User: The target is the sugar fermentation stimulation protein homolog from Bacillota.

Target sequence: MPKAEIIYNDTVPAVFICRINRFTAEVEIDGKRDMVHVKNTGRLGELLLPGASVTLQKAKGSSLGSDRGSGCESDHGSSNDSDRNPKTSRKTAYDLISVYKPGLEWVNIDSLAPNALMKQYLQNSGFYDIVQAEHTYGDSRFDFYMKRGSQRFLTEVKGCTLAWDLERGIGLFPDAPTERGVKHLKELAKASREGYLCTIAFVIQMNGIHLVFPNDQTQPEFRAALEEAVAAGVNVTCLSCQVDRDKIKIVGCIDDTDRYVRR

Starting nanobody, numbered sequentially along the chain: QVQLQESGGGLVQPGGSLRLSCAASGTDISRNAMGWYRQAPGKERELVASIHVPFGPSYAESVEGRFTISRDNVKNTLYLQMNSLKPEDTAMYYCRDFRSGSWGQGTQVTVSS

In silico complex, binder last:
Amino acid sequence: MPKAEIIYNDTVPAVFICRINRFTAEVEIDGKRDMVHVKNTGRLGELLLPGASVTLQKAKGSSLGSDRGSGCESDHGSSNDSDRNPKTSRKTAYDLISVYKPGLEWVNIDSLAPNALMKQYLQNSGFYDIVQAEHTYGDSRFDFYMKRGSQRFLTEVKGCTLAWDLERGIGLFPDAPTERGVKHLKELAKASREGYLCTIAFVIQMNGIHLVFPNDQTQPEFRAALEEAVAAGVNVTCLSCQVDRDKIKIVGCIDDTDRYVRR
Amino acid sequence: QVQLQESGGGLVQPGGSLRLSCAASGTDISRNAMGWYRQAPGKERELVASIHVPFGPSYAESVEGRFTISRDNVKNTLYLQMNSLKPEDTAMYYCRDFRSGSWGQGTQVTVSS
């Protein structure tokens, strides 16, 4: 198994209070309320509940108030931070990266983790001549392109944070309706017909979950697109992880393509 | 119609080697995930080794470092090289095409002193 893991440095515990919008939440750190960035625009409604234990990571921007705050807390425009992204100092010193859920323990909710883990997994395999992130194919961008000799590969990655059946170890995707996810499946199907070796890979950001089923209640169109992609030759893979409050590691890989093949 | 035919099993002494083959027709193994399973008497069928698209080989802990899965895309054939064989490796070995869910008929491997 190729090594793929993320260890989050500079983490602190907190208690979740409420979600303000897609990008921000209020938490309590040592009894003091603060606003934090949520690195995940998904609903997360079964995870981000008042009183839940969460893990925060100090924001990576190094100069973001974390180490220079004594005389420079607003040095990057706390007064200028209304609508200007590049020069506005971040309003939050922390990113919310994981949530404790009874029955699962820690769940990673960092939306960048699936692609970071996949990149390590592909690179550390030693299998490919080239591994390229964020590859443009026609008018589409896929998460990964790989080459081995004359074979060309395209892989799209989806993170999964929604558990459904803990006894059978099954999660659901998507958490919320996603037109982009359906579009990516259609584009993978097209590339597969053109001779690319195509895969949709689910990175499961939860303990004890090893399969991901389409969430038909949320988006029946996703299952339809997935079935069409499989008919075009796209492979379906589930990557299971071991998750702690400040660590996530790929520990297993299951090909689930045959579930979506019409017999 | 997908057909998978295993061969290369037999009787071997502990510490010996065997190479299993799975000739495939009706499917292109270069585009599919493929696997080797085994089933000992009275036990459930277990995955021993797999090779994925796009991911490289994966092995059960009990065989890692001793077994090697590979494929020849020209011959459309999957292989399992088994080295340092142990009595507990005795089983019927099956090839599986994960896309179709098809199985071969199996080939017996017996490791006996």
């Amino acid at each position: 198994m190729p090594k793929a893991e993320i260890i989050y440095n500079d983490t602190v515990p907190a208690v979740f209070i409420c979600r303000i919008n897609r990008f921000t939440a209020e938490v309590e750190i040592d009894g003091k309320r603060d606003m934090v960035h949520v690195k995940n625009t998904g609903r997360l409604g079964e995870l981000l509940l008042p009183g839940a234990s969460v893990t925060l990571q100090k924001a990576k921007g190094s100069s973001l108030g974390s180490d220079r705050g004594s005389g420079c807390e607003s040095d990057h425009g706390s007064s200028n931070d209304s609508d200007r992204n590049p020069k506005t100092s971040r309003k939050t010193a922390y990113d919310l990266i994981s949530v404790y859920k009874p029955g699962l323990e820690w769940v990673n909710i960092d939306s960048l983790a699936p692609n970071a883990l996949m990149k390590q997994y592909l690179q550390n395999s030693g299998f490919y001549d080239i591994v390229q992130a964020e590859h443009t194919y026609g008018d589409s961008r896929f998460d990964f392109y790989m080459k081995r000799g004359s074979q060309r590969f395209l892989t799209e990655v989806k993170g999964c944070t929604l558990a459904w059946d803990l006894e059978r170890g099954i999660g659901l995707f998507p958490d919320a309706p996603t037109e982009r996810g359906v579009k990516h499946l259609k584009e993978l199907a097209k590339a597969s017909r053109e001779g690319y070796l195509c895969t949709i890979a689910f990175v499961i950001q939860m303990n004890g979950i090893h399969l991901v089923f389409p969430n038909d209640q949320t988006q029946p169109e996703f299952r339809a697109a997935l079935e069409e992609a499989v008919a075009a030759g796209v492979n379906v893979t589930c990557l299971s992880c071991q998750v702690d409050r400040d660590k996530i590691k790929i520990v297993g890989c299951i090909d689930d393509t045959d579930r979506y093949v019409r017999r | 119609q997908v057909q998978l035919q295993e061969s290369g099993g037999g009787l071997v002494q502990p510490g010996g080697s065997l190479r299993l083959s799975c000739a495939a027709s009706g499917t292109d193994i270069s585009r599919n995930a493929m696997g080797w399973y085994r089933q000992a008497p009275g036990k459930e069928r277990e995955l021993v080794a797999s090779i994925h698209v796009p991911f490289g080989p994966s092995y059960a802990e009990s065989v890692e470092g001793r077994f090697t899965i590979s494929r020849d895309n020209v011959k459309n054939t999957l292989y399992l090289q088994m080295n340092s064989l142990k009595p507990e490796d005795t089983a019927m070995y099956y090839c599986r095409d994960f896309r179709s869910g098809s199985w071969g008929q199996g080939t017996q491997v017996t490791v006996s002193s």

All structures and binding changes here come from computer prediction, not from experiments.

What does A33S do in the binder's CDR1?

Reply: Predicted affinity is higher. Alanine already rests against D255, on a target strand. Serine keeps that contact and adds a hydrogen bond, probably because its small hydroxyl suits the carboxylate without needing much room. A33S becomes the running best.

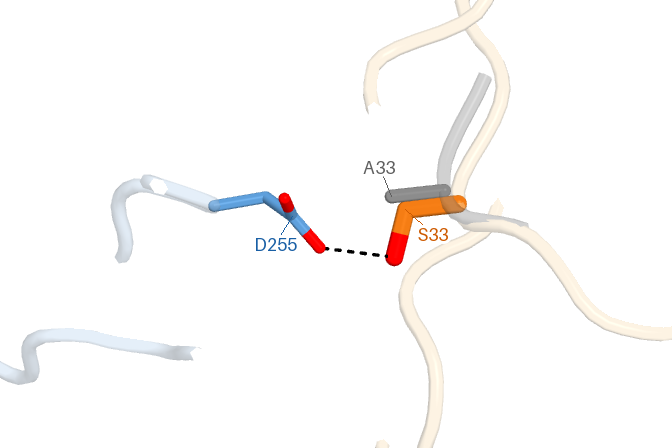
A33S beside target D255, with the old side chain gray, the new one orange and target residues blue. In every panel, a dashed line is a polar contact in that particular model; the text counts only contacts that most of the models share.

User: What about H52L in CDR2?

Reply: Computed binding goes up. Histidine touches target C253, whereas leucine reaches both C253 and I254, and binder P54 gains contact with target F153. A nonpolar side chain seems to fit this stretch of strand better. H52L joins A33S in the running best.

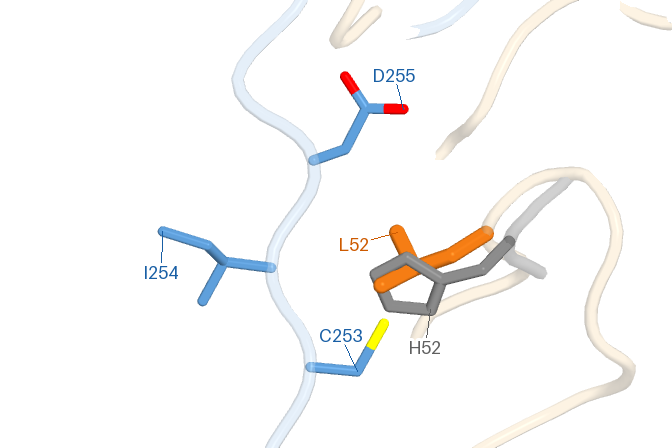
H52L with target C253, I254 and D255.

User: And G56L, also in CDR2?

Reply: Predicted affinity is about the same. Glycine only grazes target F127, while leucine lies against P2, S125 and F127 and makes a backbone hydrogen bond to Y121. Binder V53 gains a backbone hydrogen bond to target T199, but binder F55 loses target L122, so the changes may cancel. The running best keeps glycine.

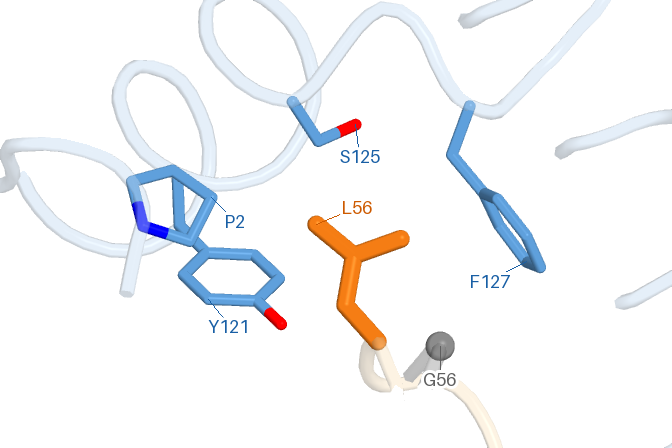
G56L with target P2, Y121, S125 and F127.

User: How does the neighboring P57Y fare?

Reply: It is a large predicted loss and is dropped. Both residues touch target F127, but with tyrosine, binder R31 loses its hydrogen bonds to target S192 and N235. Proline's rigidity may hold CDR2 in a shape that seats the rest of the nanobody.

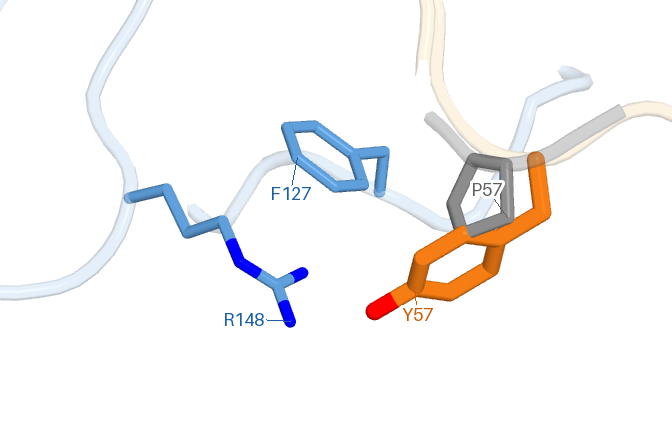
P57Y with target F127 and R148.

User: What happens with R31L+R96Y, in CDR1 and CDR3?

Reply: This variant is a much poorer predicted binder. R31 hydrogen-bonds to target S192, G195, Y196 and N235, while leucine retains only the contact with L197. R96 forms a salt bridge with target D258, and tyrosine finds no lasting partner. Binder L52 and P54 also lose contacts. Either mutation could be responsible, and both arginines stay.

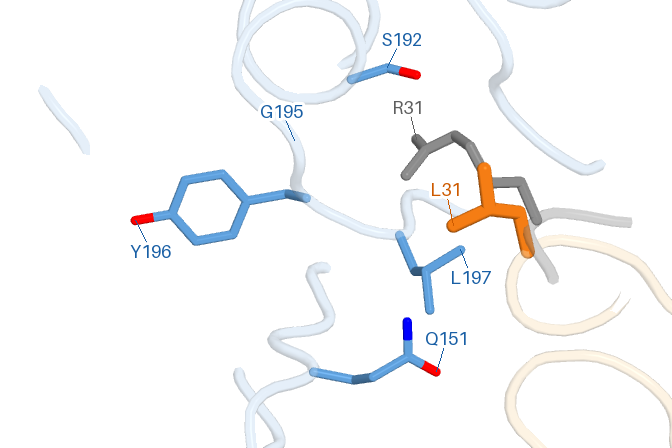
R31L with target Q151, S192, G195, Y196 and L197.

User: What about S33W?

Reply: The calculation strongly disfavors it. Serine hydrogen-bonds to target D255, but with tryptophan the nanobody cannot be placed reliably, so its contacts are unknown. Since alanine and serine both fit, the indole is probably too bulky. Serine stays.

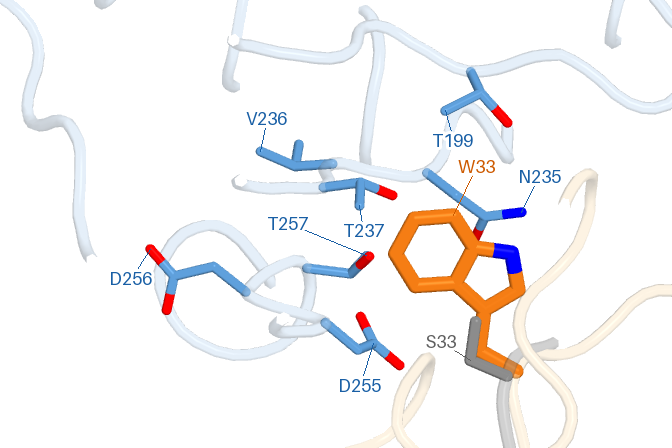
S33W with nearby target residues, including N235, T237 and D255.

User: What does P54F do in CDR2?

Reply: Computed binding drops sharply, so proline stays. It sits against target M146, F153 and T199. Phenylalanine keeps T199 and the backbone hydrogen bond to Y128, but trades the others for M118, Y121 and L122. Meanwhile binder F55 loses target M118 and T237, and binder L52 loses target I254. The new ring appears to compete for F55's space.

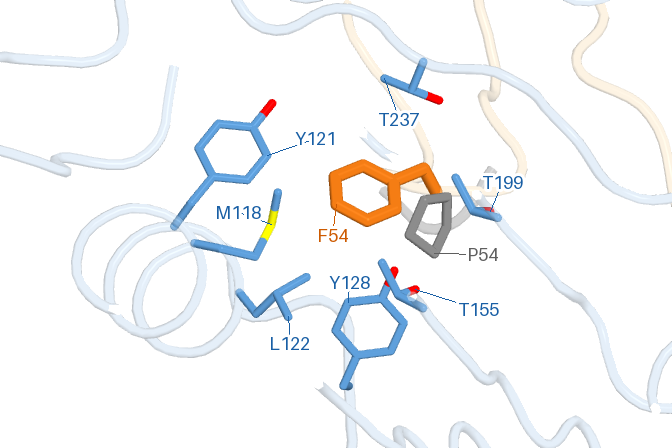
P54F with target residues including M118, Y121, L122, Y128 and T199.

User: And P54Y?

Reply: Predicted affinity is far lower here too. Tyrosine gives up target M146, reaches N235 and T237, and hydrogen-bonds to D255. However, binder L52 loses target C253 and I254, and binder R31 loses its backbone bond to target N235. Both aromatics disturb other contacts, suggesting that this spot suits compact, rigid proline, which remains.

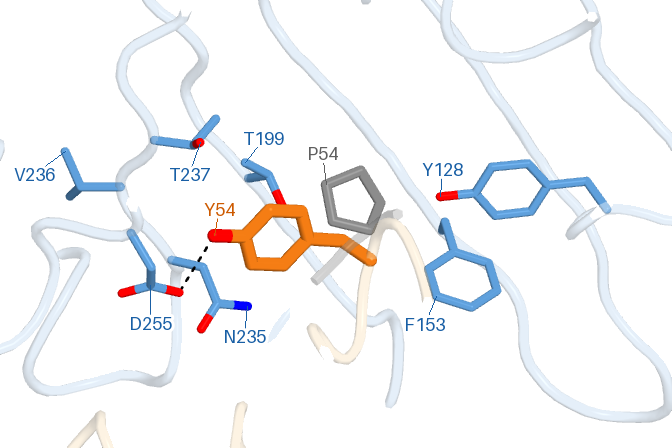
P54Y with target residues including Y128, F153, N235, T237 and D255.

User: How does R31F fare?

Reply: It is heavily disfavored by the calculation and yields no reliable binding arrangement. Phenylalanine cannot donate the hydrogen bonds that arginine offers to the target backbone at S192, G195 and Y196. With no other mutation present, this suggests R31 is an anchor, and it is retained.

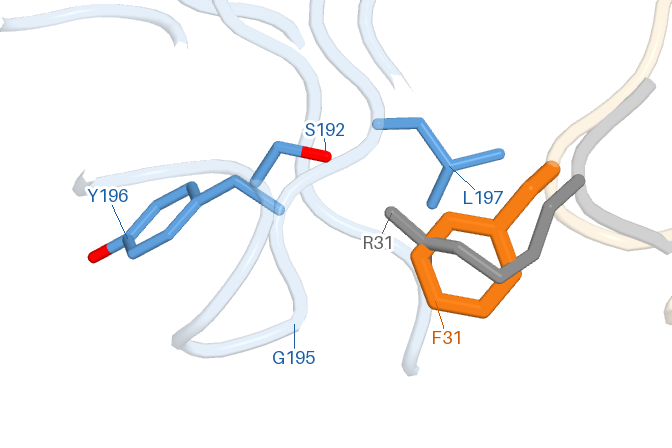
R31F with target S192, G195, Y196 and L197.

User: What about F98L in CDR3?

Reply: Computed binding is essentially unchanged. Leucine touches target D255 as phenylalanine does, though the backbone hydrogen bond with target D258 disappears. The aromatic ring seems dispensable beside this acidic patch, but the running best keeps F98.

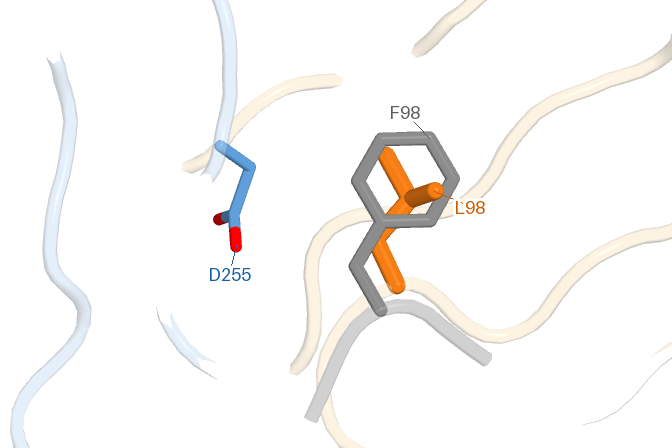
F98L beside target D255.

User: And S58V+F98R, in CDR2 and CDR3?

Reply: The pair brings a large predicted loss and is not kept. Binder position 58 makes no lasting target contact with either residue. R98 only brushes target D255 and D258, forming no salt bridge despite its charge. Binder R99 and S100 lose hydrogen bonds to target V234 and R263, and binder L52 loses target I254, while binder S30 gains a bond to target Q151. CDR3 may be displaced, but neither mutation can be singled out.

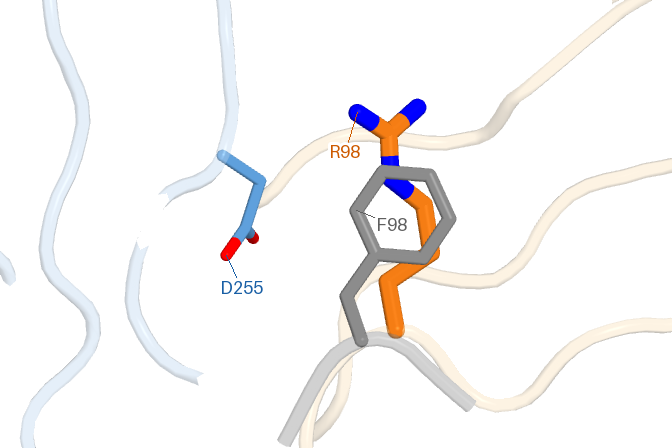
F98R beside target D255.

User: What does F55W do in CDR2?

Reply: Predicted affinity is much lower. Phenylalanine occupies a largely hydrophobic pocket between a target helix (M118, Y121, L122) and strands (T237, L239, C253). Tryptophan keeps all those contacts, adds A201 and hydrogen-bonds to T237, so the contacts do not explain the loss. The larger ring may strain the fit. F55 stays.

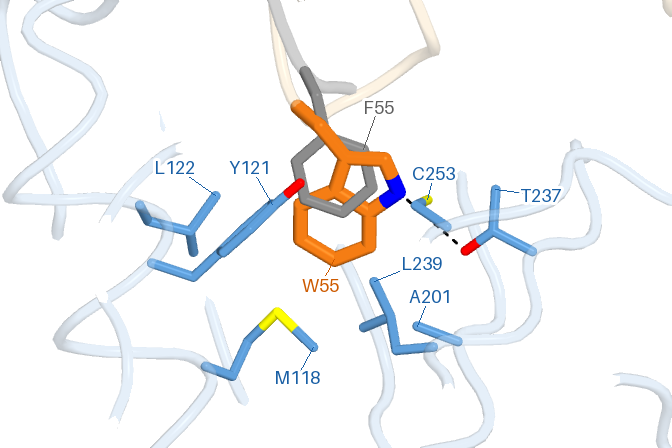
F55W with target M118, Y121, L122, A201, T237, L239 and C253.

User: What happens with G56T+F98S?

Reply: This variant is a better predicted binder. Threonine meets target P2, S125 and F127, where glycine only grazes F127, and binder V53 gains a backbone hydrogen bond to target T199. S98 preserves phenylalanine's contact with target D255 and backbone bond with D258. This variant alone cannot assign the credit, and both mutations enter the running best.

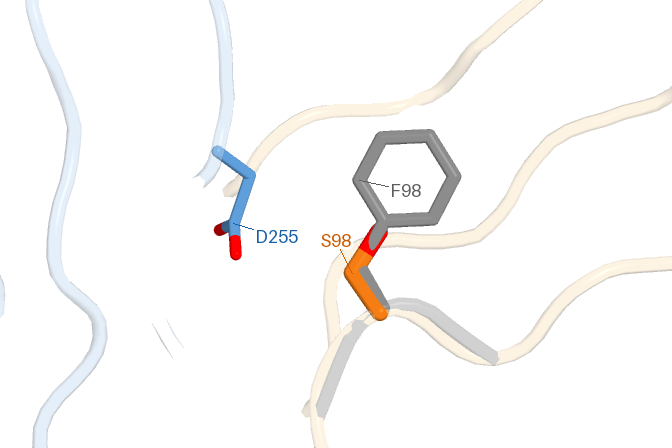
F98S beside target D255.

User: What about reverting with T56G?

Reply: Computed binding hardly moves, although glycine gives up target P2 and S125 and binder V53 loses its bond to target T199. As with G56L, contacts here seem to add little. That points to F98S as the likelier source of the preceding gain, perhaps because a small polar residue suits the acidic surroundings. The running best keeps T56.

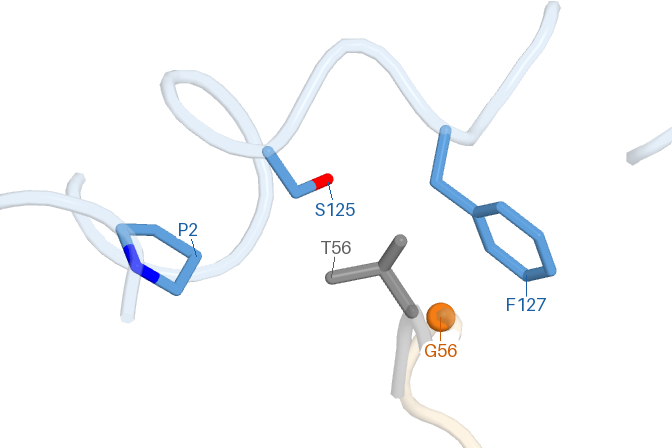
T56G with target P2, S125 and F127.

User: And reverting with L52H?

Reply: Computed binding falls steeply. Leucine lies against target C253 and I254, while histidine leaves both and merely skims D255. Binder V53 trades target N235 for F153 and binder T56 loses target P2, although binder S98 gains a hydrogen bond to target D255. This again suggests that position 52 needs nonpolar contact, and leucine stays.

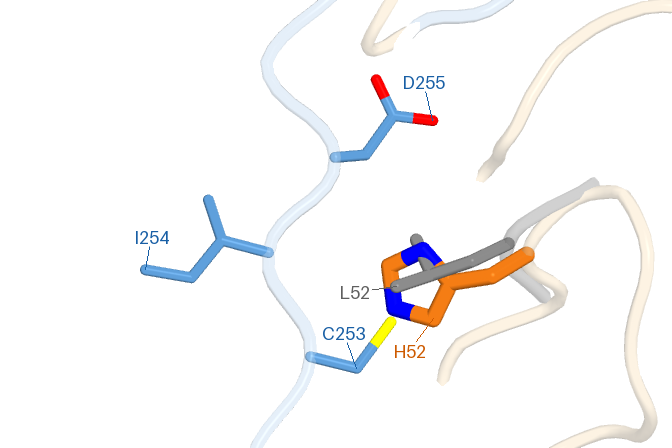
L52H with target C253, I254 and D255.

User: Which design is best overall?

Reply: A33S+H52L+G56T+F98S, which has a confidently modelled interface and far higher predicted affinity than the starting nanobody.

Final sequence: QVQLQESGGGLVQPGGSLRLSCAASGTDISRNSMGWYRQAPGKERELVASILVPFTPSYAESVEGRFTISRDNVKNTLYLQMNSLKPEDTAMYYCRDSRSGSWGQGTQVTVSS

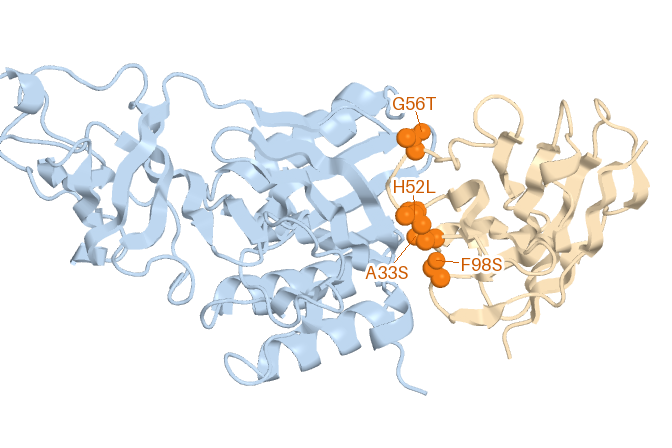
The final complex, with the target pale blue, the binder pale orange and side chains that differ from the start as orange spheres.

User: What does this target want from a binder?

Reply: The predictions favor a closely fitted, nonpolar CDR2. Binder L52 covers target C253 and I254, F55 fills the pocket around target M118, L122 and L239, and prolines at 54 and 57 probably maintain the loop's shape. Binder position 56 is tolerant, accepting glycine, leucine or threonine.

Around that core, they favor polar partners. Binder R31 donates hydrogen bonds to the target backbone at S192, G195 and Y196, and small serines at 33 and apparently 98 suit target D255. The final design also has R96 paired with target D258 and R99 bonded to target V230, G233, V234 and N235, though neither arginine is tested alone.

The calculation disfavors replacing R31 with a hydrophobic residue, returning histidine to 52, and introducing bulkier aromatics at 33, 54, 55 or 57. Extra contacts do not guarantee a predicted gain, especially when they come at the expense of existing ones.